# Designing a nanobody against a putative DNA-binding protein of the MmcQ/YjbR family

Target, a putative MmcQ/YjbR family DNA-binding protein from Bacteroidota: MNIEDIREYCLSKKGTTEELPFGPDTLVFKVGGKVYLLVGLNQIDELSFNVKCDPDAALELRADFPGTVTPGYHMNKKHWNTVYCNRELSDQRLQELIDHSYALVFASLPKKVAASI

Starting nanobody, numbered sequentially rather than by an antibody scheme: EVQLVESGGGLVQPGGSLRLSCAASGFSFDVFAMAWYRQAPGKGRELVAGILVTGGTNYADSVKGRFTISRDNAKNTLYLQMNSLRPEDTAVYYCAALTSLYFRRSEVRHWGQGTLVTVSS

The two are predicted to dock like this:
């Protein structure tokens, strides 16, 4: 997956907004006002994204794929992973990790906010 | 209010087939992973099969090749096709909605009330 693939996949999810809240170098995808994916635009050669993950699943993914899944950069390391594209994980697996983050963040939304999406 | 309503359970002979359905309402079905769990008398609930939003599936070893999980996001419905049924498949079958990648029971967000499947000669 490249930047455009990530962008298209995230934007296909209902209620997703694409934002640059930290300046032009970090693309942020939110649902219901909460972040579920961040991607740095300066390191396309070693493209990675940051996603929320269940803490136990995060530890398992890091143990199983130590060169591909690492503790979240600039995010809470218990709940966030950095995931490198184009290494050990298929595009379908990368999409599953994006879906997982989206679902966790969606489930954390206030009931009224979730209903409006 | 969140509802998961299972149907399609019943009495069937060994070697027979059943198709379970789970109608979902009151939440965004297309956001969540879905699964079937079962509970035999005197035992805990165990994963039977799970399906991710993208269609990736996971099956318990005891049902591989016999059971097929599927979902229809447009109809908010989860299915379990059960073929070559055995007496050991006798259990209450529960529909579940999850945020888990690995279909962990502790990450189930919503449970159905269950439908009984009895496999007896």
């Amino acid at each position: 997956m490249n930047i455009e693939d990530i962008r298209e996949y995230c934007l296909s999810k209902k209620g997703t907004t694409e934002e640059l809240p930290f300046g032009p170098d970090t693309l942020v995808f939110k649902v219901g006002g909460k972040v579920y994916l961040l991607v740095g635009l300066n390191q396309i050669d070693e493209l990675s994204f940051n996603v929320k993950c269940d803490p136990d699943a995060a530890l398992e993914l890091r143990a199983d794929f130590p060169g591909t899944v690492t503790p979240g950069y600039h995010m809470n390391k218990k709940h966030w992973n950095t995931v490198y594209c184009n290494r050990e994980l298929s595009d379908q697996r990368l999409q599953e990790l994006i879906d997982h983050s989206y679902a966790l963040v969606f489930a954390s939304l206030p009931k009224k906010v979730a209903a409006s999406i | 209010e969140v509802q998961l309503v299972e149907s399609g359970g019943g009495l069937v002979q060994p070697g027979g087939s059943l198709r379970l359905s789970c109608a979902a309402s009151g939440f965004s079905f297309d956001v969540f992973a879905m699964a079937w769990y079962r509970q035999a008398p005197g035992k805990g609930r165990e994963l039977v099969a799970g399906i991710l939003v993208t269609g990736g599936t996971n099956y318990a070893d005891s049902v591989k090749g016999r059971f097929t999980i599927s979902r229809d996001n447009a109809k908010n419905t989860l299915y379990l096709q059960m073929n070559s049924l055995r007496p050991e498949d006798t259990a209450v079958y529960y529909c579940a909605a999850l945020t888990s990648l690995y279909f962990r029971r502790s990450e189930v967000r919503h449970w159905g009330q269950g439908t009984l499947v009895t496999v007896s000669s």

The structures and binding effects described here, however plausible, are computed predictions rather than measurements.

1. With L101->F in CDR3, predicted affinity for the target falls sharply relative to the baseline, the best design so far, which here is the starting nanobody. Binder L101 rests against target L97 and H100, whereas the mutant cannot be placed on the target with confidence. Both side chains are hydrophobic, so the likely difficulty is shape: a rigid ring may not fit where leucine does. Leucine stays.

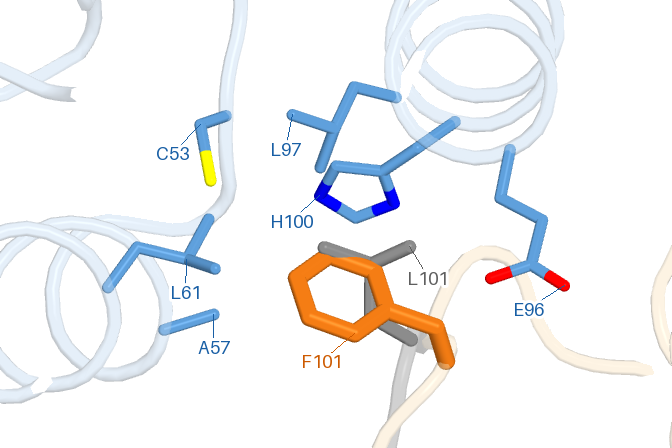
L101->F is shown with the old side chain in gray, the new one in orange, and target residues including L97 and H100 in blue. Each close-up shows one of several predicted models, with close polar atoms joined by dashes; the text counts only contacts that most of the models share.

2. The T99->A mutant, also in CDR3, is assessed next, and its predicted binding is much weaker than the baseline's. Binder T99 makes a backbone hydrogen bond to target H100 and lies against target A103; with alanine, no reliable complex emerges. Alanine retains the backbone groups, which suggests that the threonine side chain matters for packing or loop shape. Threonine is retained.

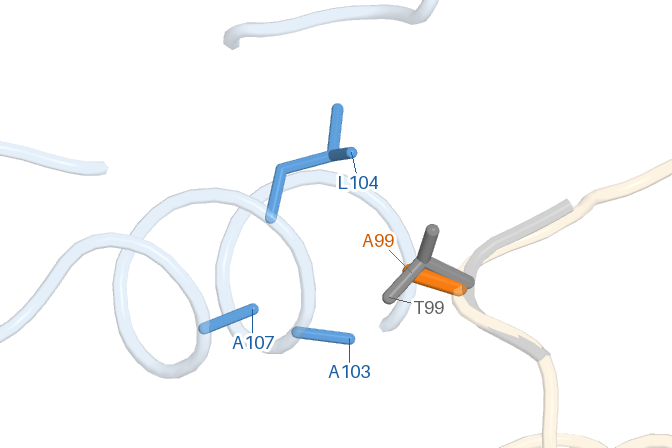
The T99->A site is shown with target A103, L104 and A107.

3. Consider V31->A in CDR1, which is predicted to hurt binding severely. Binder V31 sits against target Y102, A103 and F106, a largely nonpolar patch on a helix. The mutant's position on the target is uncertain, but alanine is probably too small to cover this patch as the branched valine does. The baseline is unchanged.

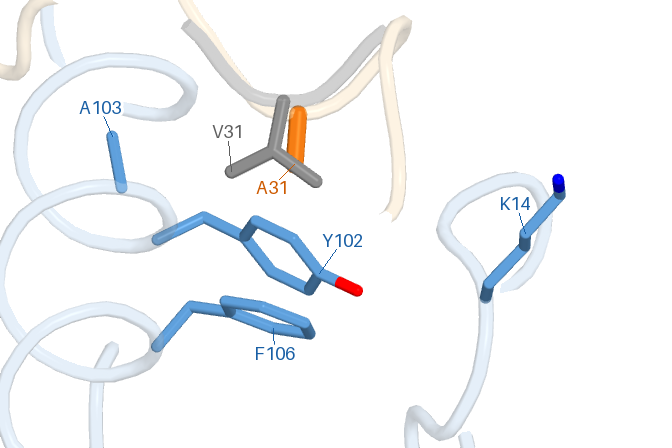
V31->A appears beside target K14, Y102, A103 and F106.

4. The replacement is S28->T in CDR1, and the computed verdict is that it destabilizes binding. Binder S28 hydrogen-bonds to target K14 and touches target F106. Threonine keeps the F106 contact but loses the hydrogen bond. It still has a hydroxyl, so its extra methyl group may turn that hydroxyl away from the lysine. Serine stays.

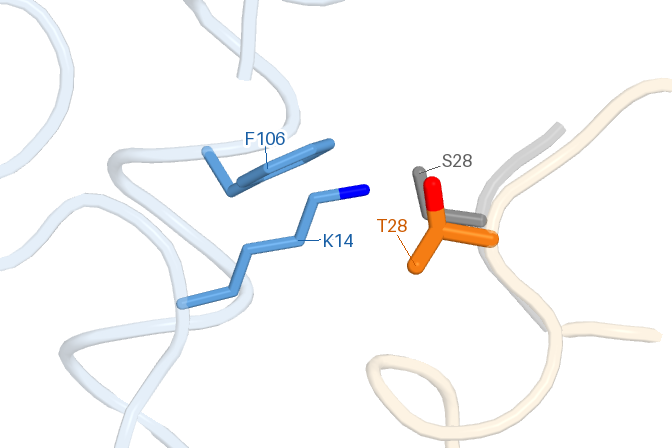
S28->T is drawn with target K14 and F106.

5. Compared with the baseline, the F32->L mutant ranks lower for predicted binding. Binder F32, in CDR1, only grazes target A107, and leucine makes no lasting contact with the target. So faint a contact hardly explains the loss, although the ring may also support the surrounding loop. Phenylalanine is kept.

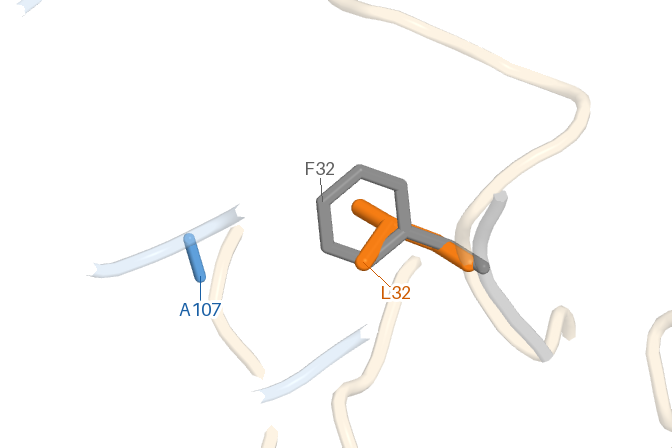
F32->L is shown near target A107.

6. The T54->N mutant gains predicted affinity. Binder T54, in CDR2, merely brushes target Y9, Q92, E96 and D99. Asparagine hydrogen-bonds to the backbone of target Q92, and both hydrogen-bonds to and rests against target E96. The neighboring binder V53 also settles against target D99. The longer, uncharged side chain appears to turn a loose approach into steady contact. This mutant becomes the baseline.

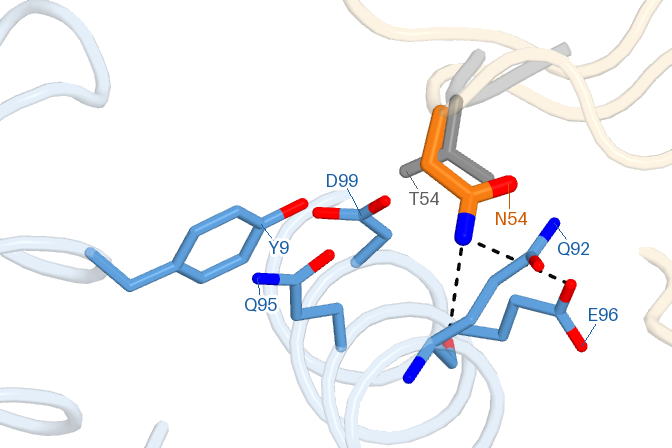
T54->N appears among target Y9, Q92, Q95, E96 and D99.

7. Following E107->G in CDR3, predicted affinity stays at about the baseline level. Binder E107 holds a negative charge close to that of target D54, while glycine has no persistent target contact. Relief from repulsion might be offset by glycine's flexibility, or removing the charge may simply be insufficient. The replacement is not carried forward.

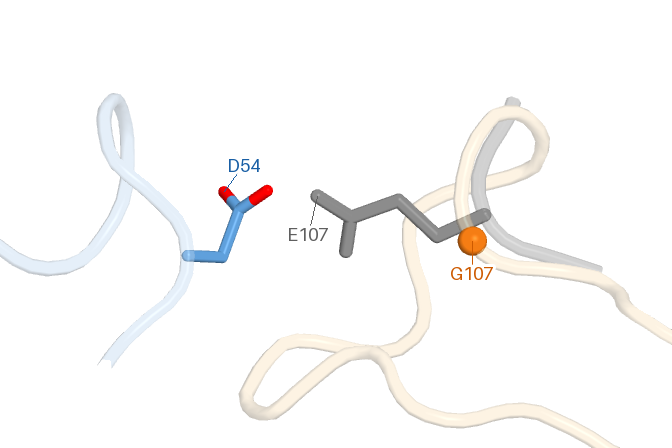
E107->G is drawn beside target D54.

8. For the V53->A mutant, in CDR2, modelled binding is weaker than that of the baseline. Alanine gives up the valine's contact with target D99, and binder N54 no longer lies against target E96. The adjacent binder residues seem to work together, with valine helping to seat this stretch of the loop on the target helix. Valine stays.

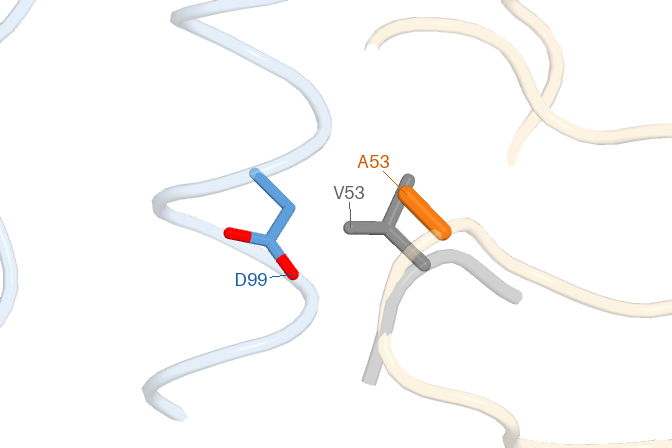
V53->A is shown with target D99.

9. Now take R104->Y in CDR3, which greatly harms predicted binding. In the baseline, binder R104 forms salt bridges with target D54, D56 and E60. No dependable bound arrangement is found for the mutant. Tyrosine is bulky and can hydrogen-bond, but it lacks the positive charge that presumably suits this acidic cluster. Arginine is retained.

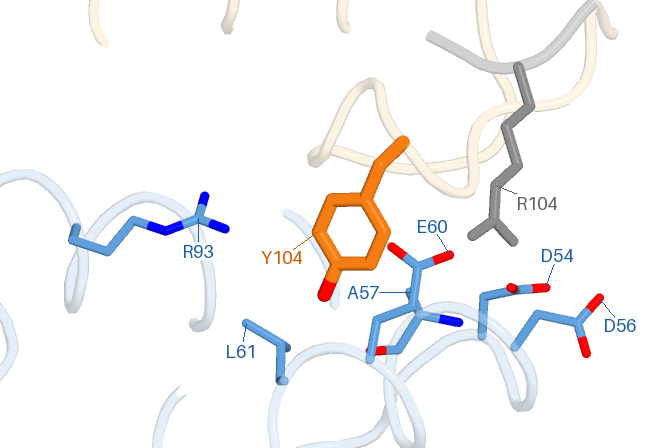
The R104->Y mutant is laid onto the earlier design's pose, near target residues including D54, D56 and E60.

10. The change is E107->Q, and the prediction is that it stabilizes binding. Glutamine is close to glutamate in size but ends in a neutral amide, so the like-charge encounter with target D54 becomes a hydrogen bond. Binder R109 also comes to rest on target A107. Since glycine removes the charge without benefit, the gain probably depends on what glutamine adds. The baseline now carries T54->N and E107->Q.

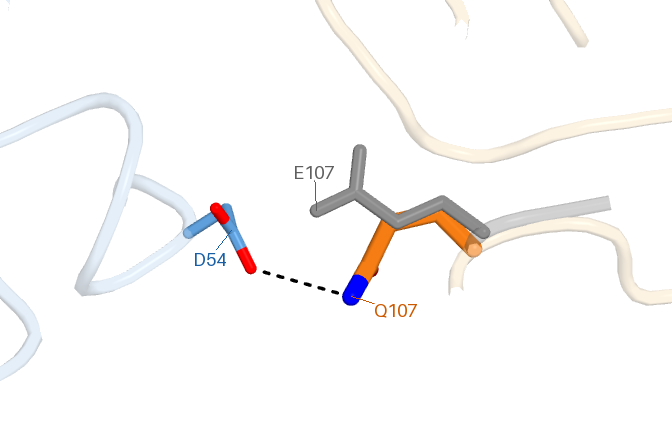
E107->Q appears next to target D54.

11. Set against this baseline, the N54->E mutant ranks lower in computed binding. Binder N54 hydrogen-bonds to target E96 and the backbone of target Q92, and leans on E96. Glutamate loses these contacts and brings a negative charge near target D99, while binder R104 loses its salt bridge to target D54. Repulsion from an acidic surface is a likely cause. Asparagine stays.

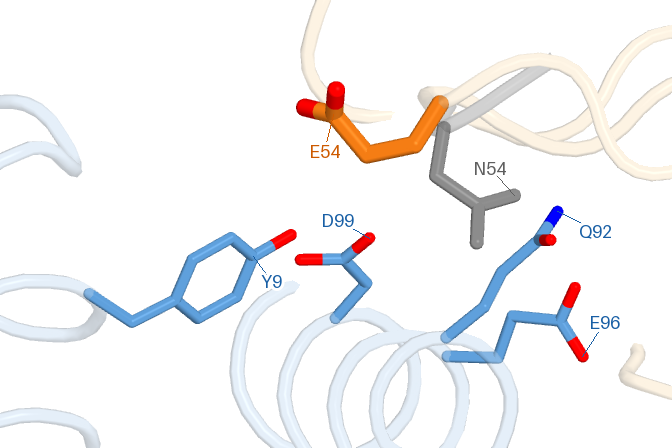
N54->E is drawn with target Y9, Q92, E96 and D99.

12. The S28->Y mutant loses predicted affinity. Tyrosine lies against target K14 and F106 and reaches far enough to hydrogen-bond to the backbone of target A114 and A115. However, serine's hydrogen bond to K14 disappears, as does the packing of binder R109 against target A107. The new contacts apparently do not repay those losses, and the replacement is dropped.

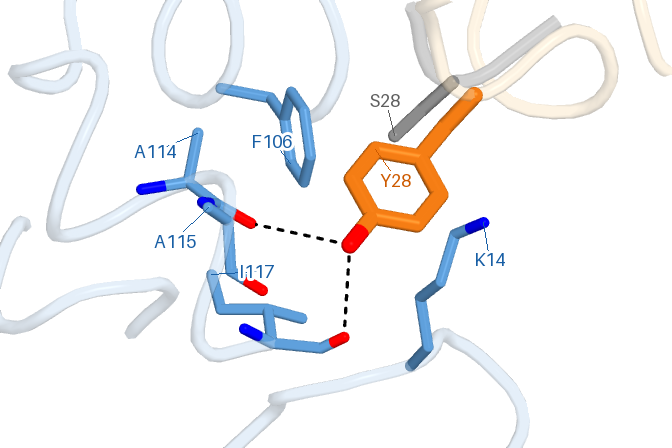
S28->Y is shown with target K14, F106, A114, A115 and I117.

13. After R109->M in CDR3, predicted affinity rises above the baseline. Binder R109 rests on target A107 and hydrogen-bonds to its backbone, whereas methionine only skims that residue. Elsewhere, binder F32 gains packing against target A103 and F106, while binder T99 loses its contact with A103. The benefit therefore seems indirect: removing arginine may let the F32 ring settle onto the nonpolar patch. R109->M joins the baseline.

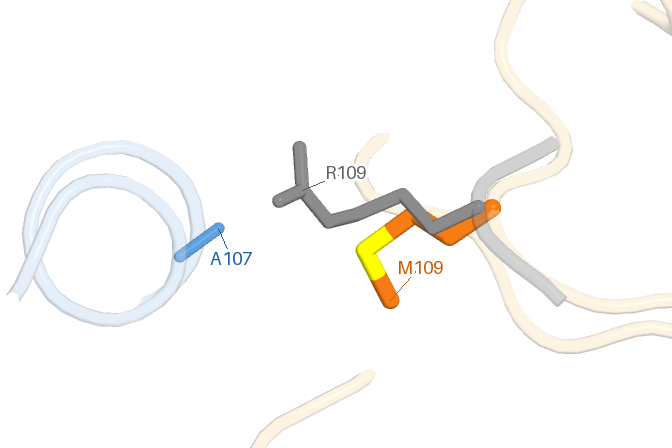
R109->M appears beside target A107.

14. In the case of V53->H, binding is expected to be weaker than the baseline's. Binder V53 now makes only light contact with target D99. Histidine presses more closely against it, but binder L101 loses a contact it has with target E96. The larger ring may shift the nanobody enough to loosen CDR3, so a closer local contact need not improve the whole interface. Valine is kept.

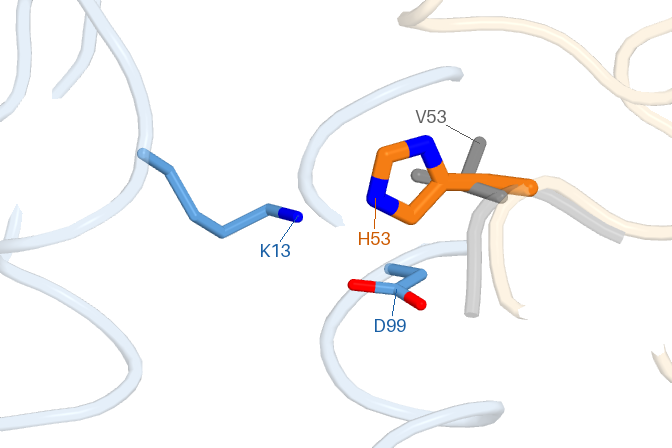
V53->H is drawn with target K13 and D99.

15. Turn to N54->L, which leaves predicted binding about the same. Binder N54 hydrogen-bonds to the backbone of target Q92 and touches target E96. Leucine instead lies against target Y9 and Q95, and binder L101 loses its contact with E96. Nonpolar packing can apparently substitute for the hydrogen bond, suggesting that steady contact from an uncharged side chain is what counts here. The baseline keeps asparagine.

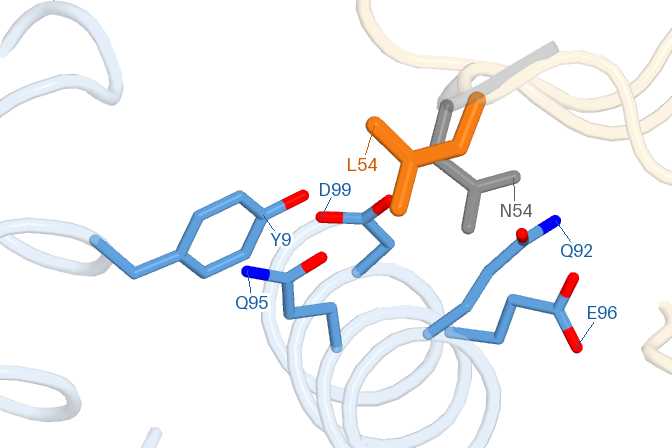
N54->L is shown among target Y9, Q92, Q95, E96 and D99.

16. The replacement is Q107->R, and it is computed to be strongly destabilizing for binding. Glutamine's hydrogen bond to target D54 gives way to packing against D54 and salt bridges with target D54 and D56, and binder T99 regains contact with target A103. Yet binder S28 loses its hydrogen bond to target K14, binder F32 leaves target F106, and binder N54 loses its bond to the target Q92 backbone. Accommodating the long arginine may pull CDR1 and CDR2 out of position, despite the attractive charge pairing. Glutamine stays.

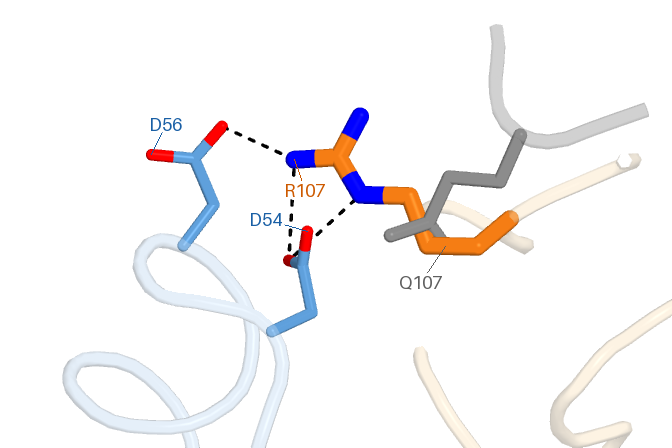
Q107->R appears with target D54 and D56.

17. Relative to the baseline, the S28->M mutant ranks lower for predicted binding. Methionine lies against target K14 and F106 but does not reproduce serine's hydrogen bond to the lysine. Threonine, tyrosine and methionine all lose this bond and all fare worse, which points to the value of a small, precisely placed hydroxyl. Serine is retained.

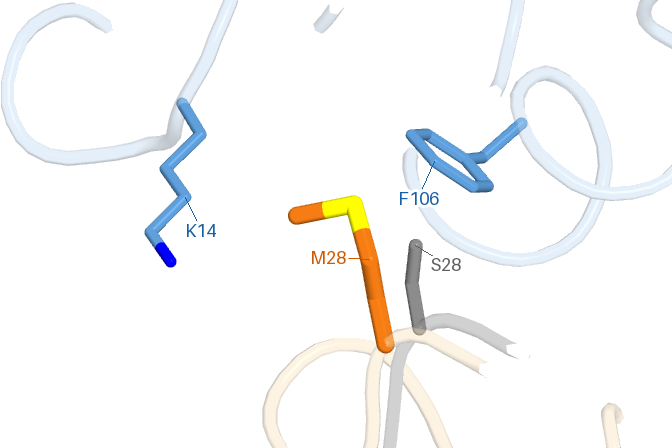
S28->M is drawn beside target K14 and F106.

18. The V31->Y mutant suffers a large loss of predicted affinity. Tyrosine keeps valine's contact with target Y102 but leaves target A103 and F106, instead touching target K14 and hydrogen-bonding to its backbone. That lysine loses its hydrogen bond with binder S28 and its salt bridge with binder D30, and binder F32 separates from target A107. As alanine also fares badly, the site seems to require a side chain close to valine in size. The replacement is discarded.

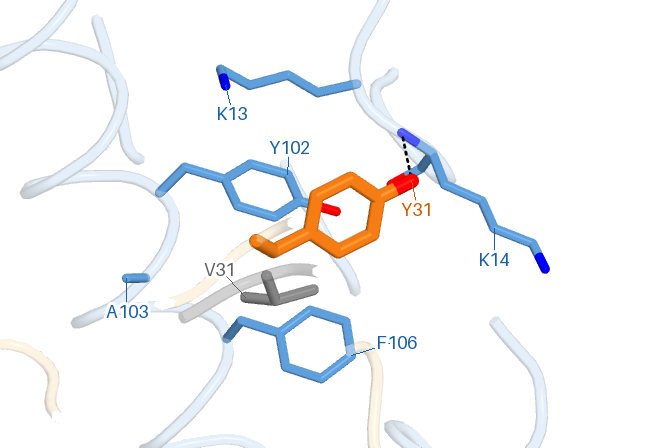
V31->Y is shown with target K13, K14, Y102, A103 and F106.

The best design overall carries T54->N, E107->Q and R109->M. Its predicted binding is far better than that of the starting nanobody, and its interface is modelled with confidence.

Final nanobody: EVQLVESGGGLVQPGGSLRLSCAASGFSFDVFAMAWYRQAPGKGRELVAGILVNGGTNYADSVKGRFTISRDNAKNTLYLQMNSLRPEDTAVYYCAALTSLYFRRSQVMHWGQGTLVTVSS

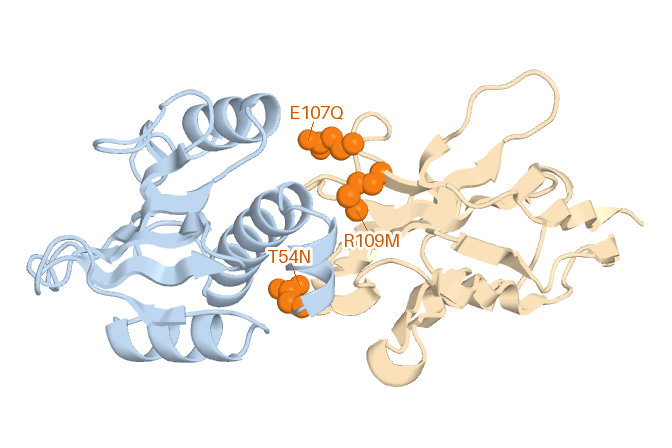
The whole final complex is shown with the target in pale blue, the binder in pale orange, and the side chains that differ from the start as orange spheres.

Against this target, the predictions favor closely fitted packing along a helix, flanked by polar contacts. In CDR1, binder V31 and F32 together cover target Y102, A103, F106 and A107, with a compact branched side chain preferred at 31 and an aromatic ring at 32. Binder S28 and D30 offer target K14 a small hydroxyl and a negative charge. In CDR3, binder T99 meets target H100 and L104, and binder L101 fits against target E96, L97 and H100. Binder L52 and Y102 touch target E96 and A57 respectively, although they, like binder D30, are untested.

Near the target's acidic residues, the preferred chemistry depends on position. Binder 104 favors positively charged arginine, paired with target E60, whereas binder 107 favors a neutral amide that hydrogen-bonds to target D54. In CDR2, the predictions favor valine at 53 and an uncharged residue that makes steady contact at 54, with asparagine and leucine about equal. At binder 109, methionine is preferred to arginine, apparently through better packing elsewhere.

The predictions argue against shrinking binder 31, 32, 53 or 99, enlarging binder 28, 31, 53 or 101, exchanging binder R104 for a neutral ring, and placing negative charge at binder 54 or 107. They also disfavor new contacts, even the salt bridges of arginine at binder 107, when these come at the expense of the fit of the other loops.